# Reading a minibinder interface, mutation by mutation

How can a binder cover a hydrophobic patch while satisfying the charges around it? This site, on a zinc finger CHC2-type domain-containing protein from Lachnospiraceae, sets nonpolar side chains and an exposed strand among acidic and basic residues. Every structure and binding effect here, however plausible, is computed rather than measured.

Target sequence: MWKDNDDKIMGILDSIETQNKGCFPVVCPICGEKDGHLYFHRNRDGDEKGSMWVWCGKCYHFAHALCRLPKWWKNLDKINFEELTSYPNHLEENKFCIDEWINKLNALYNH

Starting 69-residue minibinder: GILSLDERSDIYDEVEVALIKNGIIPPGTKWVIRVLEMDDNDIVFAVYYIKGSGRSRVLKMDRRKGELQ

Computed backbone of the complex, before any changes:
């Protein structure tokens, strides 16, 4: 069962601002397992705004938030808006592809 | 529920305007807004500043006035 009442899970989001710490999956700040994940979804092409999710696949803590996205973010084509809710169910099902994608984008941004 | 894309963008803008009006967080900062509760009158939300400060602030805004309470 997903749990959304712990601010500590937001620490996963800090990984995008630091070098080398954007290698997903990251260590979950709550349970310590290396199963922390991050995904953004831009509302539409060219929009600065969208949503983000952080979650751990082991302890099921998560958060969903509204934000301005990193300028380098591109939605993963496999993820459709219609499949997204505030809960990270669909994202967790695709976490390998999401981690691979964000790691690729991070590498390009740091190039 | 599920908010539409337009609703998500509108809510973000409502909250951002109210925060800036109250001097809580400077414009253009890297922050995220987690909606905790919402109805036609009020939004209760947490603001998280990216990297290192580590603290959410829980705030409530009056949607009719566009003001923090």
């Amino acid at each position: 069962m997903w749990k959304d009442n712990d601010d500590k899970i937001m620490g996963i989001l800090d990984s995008i601002e630091t070098q080398n710490k954007g290698c997903f999956p990251v260590v979950c700040p709550i349970c310590g397992e290396k199963d922390g994940h991050l995904y953004f979804h831009r509302n539409r092409d060219g929009d600065e705004k969208g949503s983000m999710w952080v979650w751990c696949g082991k302890c099921y803590h998560f958060a969903h938030a509204l934000c301005r996205l990193p300028k380098w973010w591109k939605n993963l084509d496999k993820i459709n808006f219609e499949e997204l809710t505030s809960y990270p169910n669909h994202l967790e099902e695709n976490k390998f592809c999401i981690d691979e994608w964000i790691n690729k984008l991070n590498a390009l941004y740091n190039h | 529920g599920i908010l539409s894309l337009d609703e998500r963008s509108d809510i973000y803008d409502e909250v951002e305007v109210a925060l800036i009006k109250n001097g809580i967080i400077p414009p253009g900062t890297k922050w995220v807004i987690r909606v905790l509760e919402m109805d036609d009158n009020d939004i209760v939300f947490a603001v998280y500043y990216i990297k290192g400060s580590g603290r959410s602030r829980v705030l409530k805004m009056d949607r009719r006035k566009g003001e923090l309470q």

Each mutant is made from, and compared with, the best design so far, called the working design. Residues belong to the binder unless marked as the target's.

## I11->F, D13->Y

Problem: Are I11->F and D13->Y likely to reinforce the interaction?

Solution: No, they likely undermine it severely. I11 touches target L66 and D13 pairs with target K49, but the mutant cannot be placed reliably. Crowding or the missing salt bridge could be responsible.

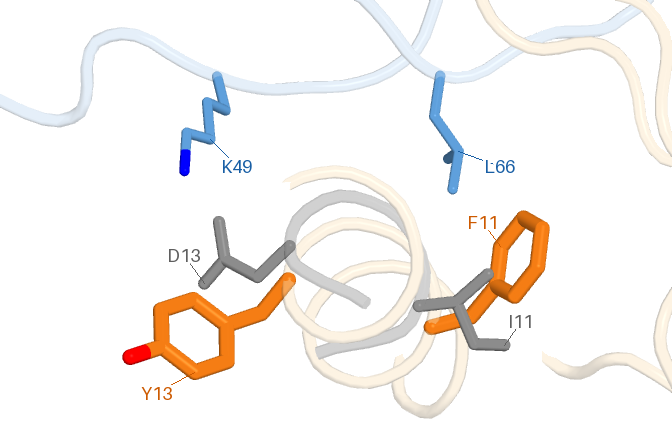
I11->F and D13->Y beside target K49 and L66, with old side chains gray, new ones orange and target residues blue. The close-ups each come from a single predicted structure, whose polar contacts are dashed; the discussion ignores those that don't recur across predictions.

## K30->F

Problem: Does the K30->F mutant hold on as well as before?

Solution: Yes, and even better in the prediction, so it becomes the working design. K30 has no lasting contact, whereas F30 nestles against target I16, F40, L69 and P70 as the pose shifts. Burying a ring among these nonpolar groups probably explains the gain.

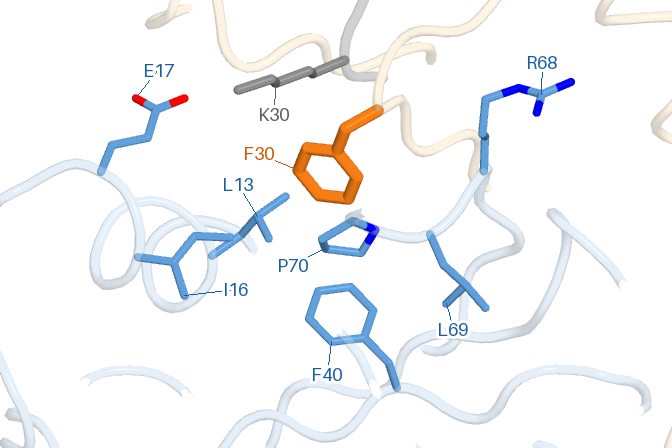
K30->F near target I16, F40, L69 and P70.

## D6->N, K51->E

Problem: In which direction do D6->N and K51->E push predicted binding?

Solution: Sharply downward. Position 6 stays out of contact, and position 51 only grazes target E17 either way. Repulsion between the glutamates is possible, but the contacts hardly explain such a drop.

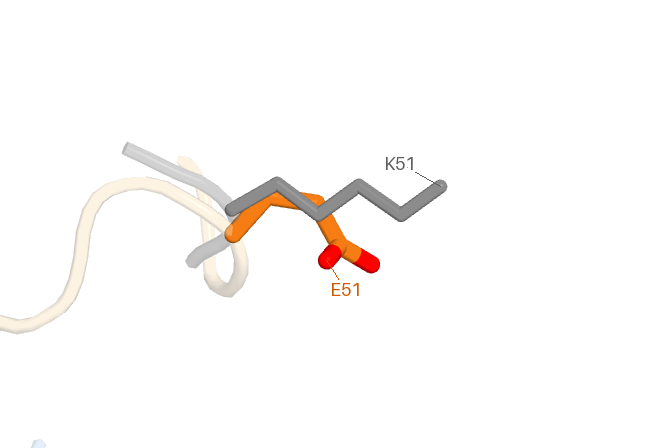
K51->E, with no target residue close enough to draw.

## I2->S, D6->E, W31->E, I50->K

Problem: Is this mutant an improvement or a regression in predicted binding?

Solution: A regression. E31 and K50 gain salt bridges to target R68 and E17, respectively, but W31's packing against target K49, C67 and R68 disappears. New charge pairs may not repay lost packing.

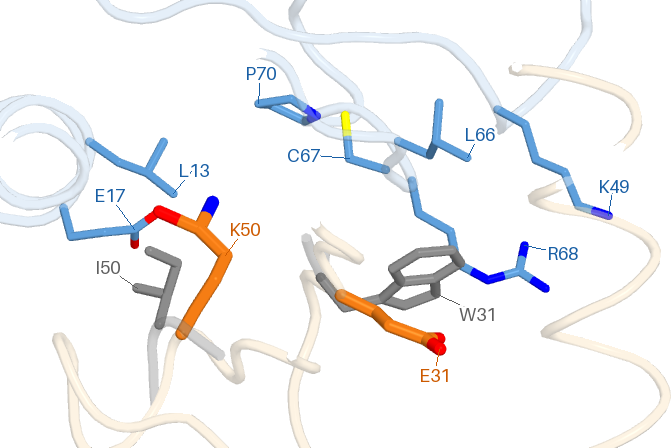
W31->E and I50->K near target E17, K49, C67 and R68.

## R8->L, W31->Q

Problem: Is the interaction likely to be reinforced by R8->L and W31->Q?

Solution: No, it is likely much weakened. L8 still meets target L66 but loses arginine's hydrogen bond to target S51 and contact with target F81. Q31 loses a backbone hydrogen bond to target R68. Either loss could matter.

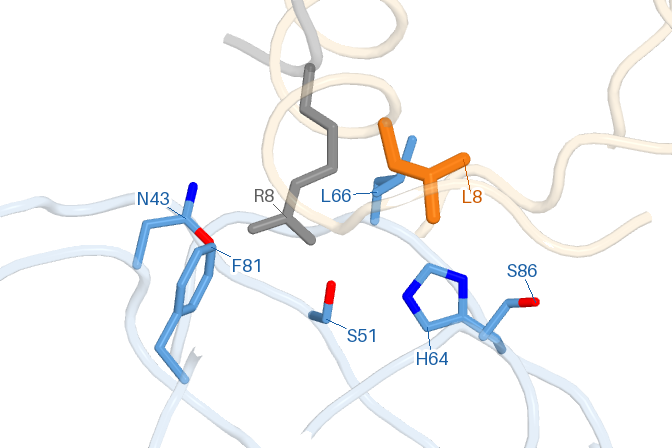
R8->L near target S51, L66 and F81.

## L5->P, R8->A, F30->E, I50->V

Problem: Does this mutant keep its hold on the target?

Solution: It is predicted to hold on less well. E30 abandons the nonpolar patch that F30 covers, and A8 only brushes target N43 and L66. These losses probably outweigh P5's new backbone hydrogen bond to target N43.

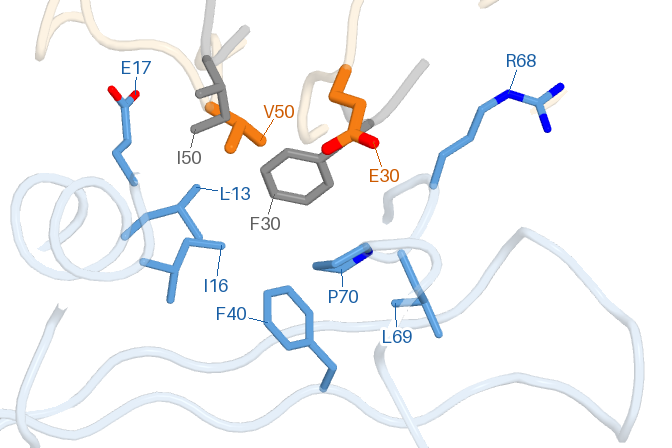
F30->E and I50->V near target L13, I16, F40 and P70.

## R8->N, Y12->A, T29->Y, W31->E

Problem: Which way do these mutations move predicted binding?

Solution: Far downward, leaving no dependable pose. R8 and Y12 lie against target L66, and W31 against target K49, C67 and R68. Shrinking all three plausibly removes too much interface.

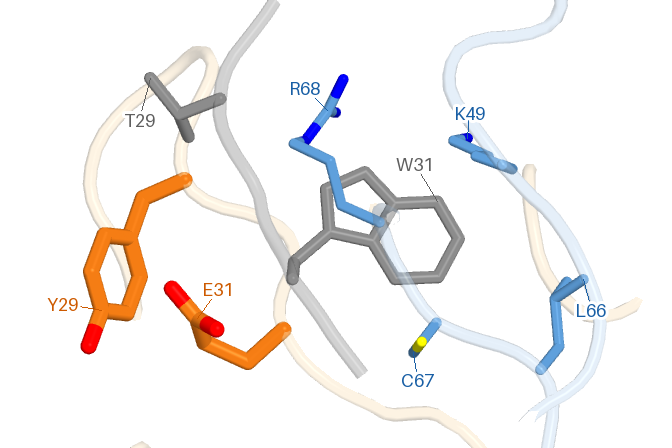
W31->E and T29->Y near target K49, C67 and R68.

## I2->V, D6->L, G28->K, Y48->L

Problem: In modelled binding, is this an improvement or a regression?

Solution: Neither; it performs on par and is not kept. In a shifted pose, K28 pairs with target E48 but approaches the like-charged target R68. L6 reaches target L66, while L48 lacks tyrosine's hydrogen bond to target D7. Gains and losses may cancel.

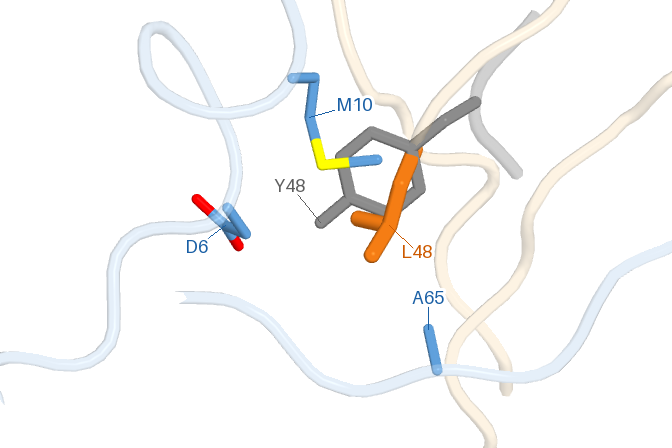
Y48->L near target D6, M10 and A65, with the old binder laid onto the new pose.

## I2->P, L5->M

Problem: Are I2->P and L5->M likely to strengthen the interaction?

Solution: No, they likely undermine it. M5 meets target N43 and F81 just as leucine does, and P2 loses only glancing contacts. The cost may be indirect: E16's salt bridge to target K49 and F30's contact with target I16 disappear.

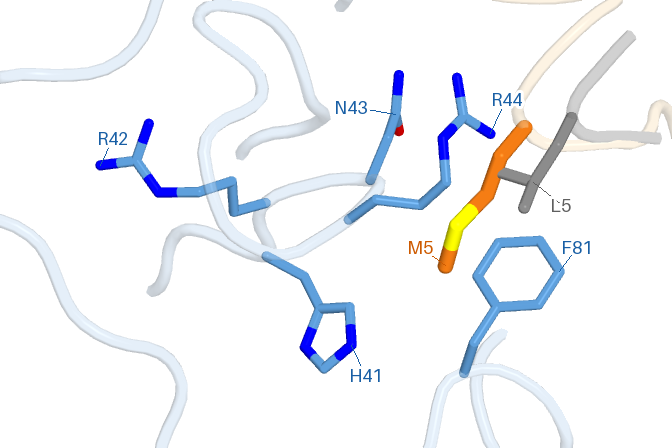
L5->M near target N43 and F81.

## Y12->K, D13->G, E16->R, S56->P

Problem: Does this mutant grip the target as well as the working design?

Solution: No, its predicted hold is far poorer, with no credible placement. Between them, D13 and E16 form salt bridges with target K49 and R68. Removing both acids and adding two positive charges probably turns attraction into repulsion.

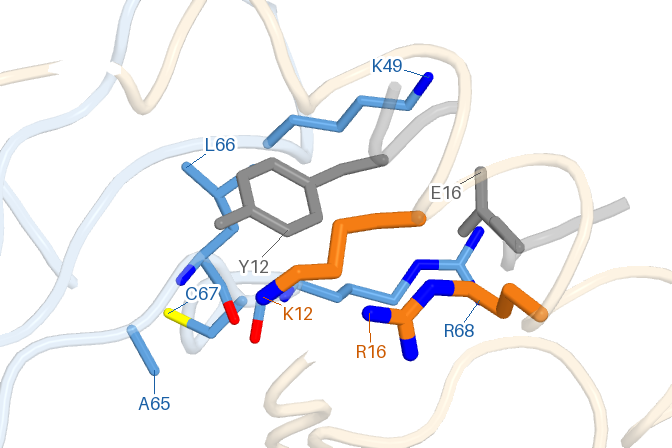
Y12->K and E16->R near target K49, L66 and R68.

## R8->F, F30->Y

Problem: Where do R8->F and F30->Y send predicted binding?

Solution: Steeply downward. Y30 leaves the nonpolar patch for target R68, perhaps because its hydroxyl is costly to bury. F8 also loses the hydrogen bond to target S51, so neither mutation can be singled out.

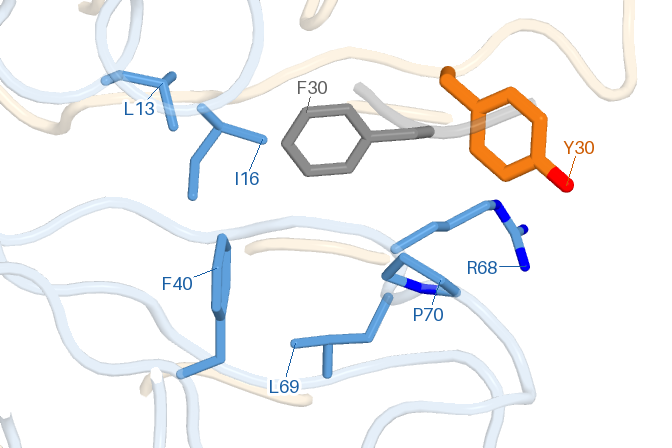
F30->Y near target I16, F40, R68 and P70.

## T29->Q, S56->H

Problem: Do T29->Q and S56->H bring an improvement or a regression?

Solution: A predicted regression. H56 gains a hydrogen bond to target D7, which serine only skims, and Q29 makes no stable contact. Elsewhere F30 parts from target I16 and F40, possibly costing more than the bond returns.

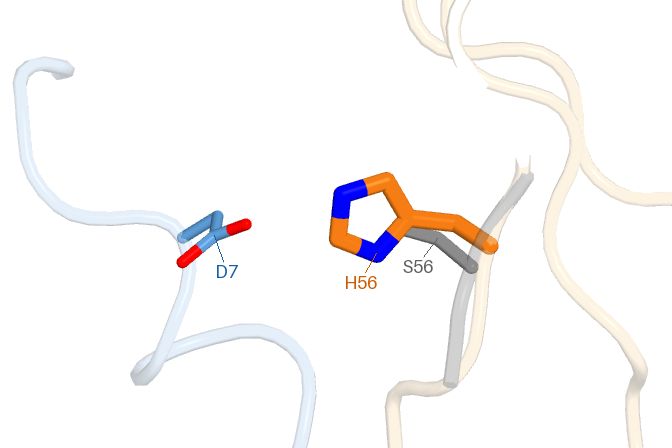
S56->H beside target D7.

## Y12->F, G28->D

Problem: Is the interaction likely to be reinforced by Y12->F and G28->D?

Solution: Yes, likely reinforced, and both join the working design. Y12 touches only target L66; in the shifted pose, F12 also reaches target K49, C67 and R68. Shedding the hydroxyl may let the ring settle closer, although D28, despite lacking contacts, could contribute.

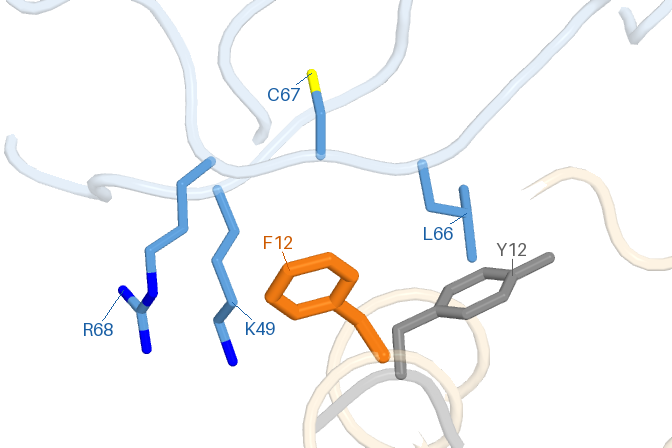
Y12->F near target K49, L66, C67 and R68.

## I33->V, Y48->H, I50->V, S56->D

Problem: Does this mutant still hold on as well as before?

Solution: Yes, about as well in the model, and the working design stays. V33 preserves the backbone hydrogen bond to target L66, and H48 the hydrogen bond to target D14. That may explain the tolerance, though V50 loses target I16 and D56 brings a like charge near target D7.

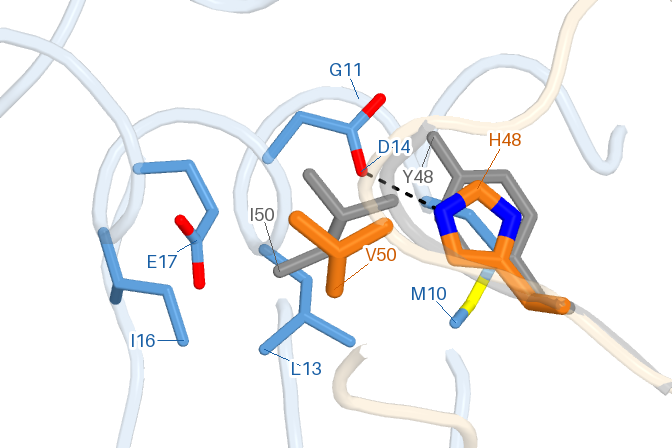
I50->V and Y48->H near target M10, L13, D14 and E17.

## R8->Y, V32->Q

Problem: In which direction do R8->Y and V32->Q push computed binding?

Solution: Strongly downward. V32 sits among target L13, M52, A65 and C67, and Q32 keeps most of these nonpolar neighbors, probably a poor setting for an amide. Y8 also trades target F81 for target H64, so the cause may be shared.

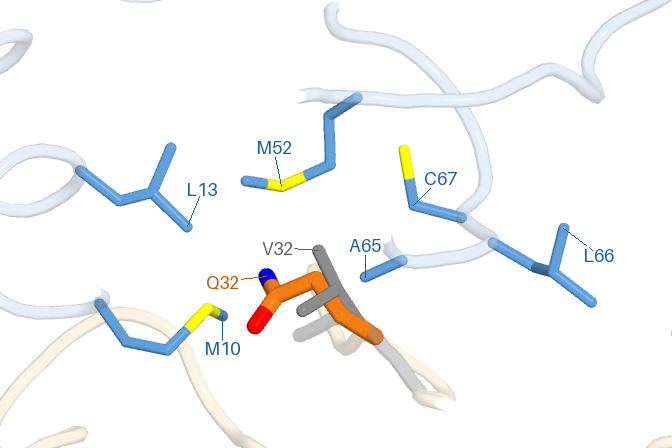
V32->Q among target L13, M52, A65 and C67.

## P26->S

Problem: Is P26->S an improvement or a regression in predicted binding?

Solution: Neither; it is on par, and proline stays. Neither side chain engages the target from this loop, which probably explains the indifference.

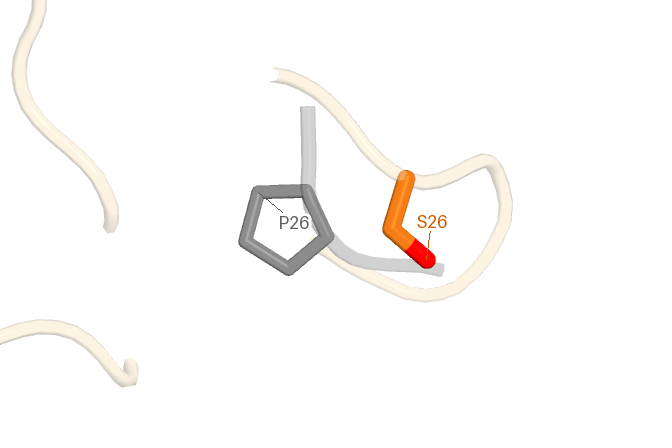
P26->S, with no target residue near enough to show.

## W31->F, Y48->I, K60->R, G66->L

Problem: Are these mutations likely to reinforce the interaction?

Solution: Yes, they likely do, and all are carried forward. I48 gives up tyrosine's contacts with target M10, L13 and D14, but neighboring Y49 takes them over, and D13 gains a salt bridge to target R68. Position 31 stays marginal, and binder R60 and L66 make no steady contact, so the benefit appears indirect.

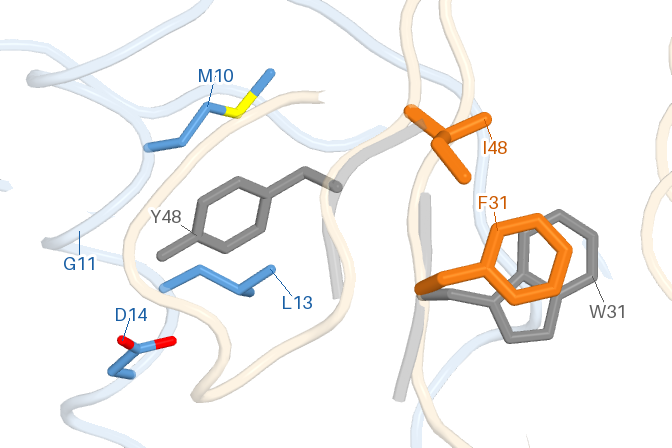
Y48->I and W31->F, with target M10, L13 and D14.

## S9->Y, D13->F, E16->W, Y49->I

Problem: Does this mutant hold the target as firmly as before?

Solution: No, it is expected to hold far less well, and no reliable pose emerges. Bulky rings replace the polar partners of target K49 and R68, while I49 cannot supply tyrosine's hydrogen bond to target D14. Both changes plausibly hurt.

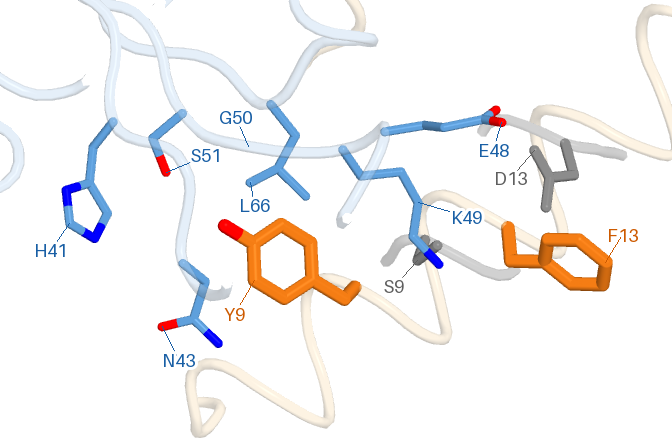
S9->Y and D13->F near target N43, E48 and K49.

## What the target asks of a binder

The best design carries Y12->F, G28->D, K30->F, W31->F, Y48->I, K60->R and G66->L, and is predicted to bind far better than the start.

Final sequence: GILSLDERSDIFDEVEVALIKNGIIPPDTFFVIRVLEMDDNDIVFAVIYIKGSGRSRVLRMDRRKLELQ

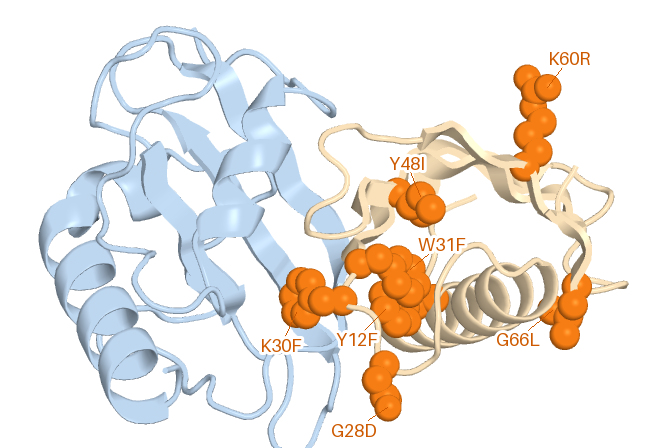
The final complex, with the target pale blue, the binder pale orange and side chains that differ from the start as orange spheres.

The predictions favor a nonpolar center. Phenylalanine at position 30, the only gain traced to a single mutation, covers target L13, F40, C67 and P70. Small, hydrophobic V32 fits nearby, F12 lies across target L66 to R68, and position 33 bonds through its backbone to target L66 as either isoleucine or valine.

Around that center they favor matched polar partners: acids at 13 and 16 for target K49 and R68, R34 for target D4 and D6, and a hydrogen-bonding ring, here Y49, for target M10 and D14. They also favor keeping R8, since every mutant replacing it fares worse.

The predictions discourage polar groups at 30 or 32, removing the ring at 12, and trading the helix's acids for basic or bulky residues, though most of these warnings come from mutations made in combination.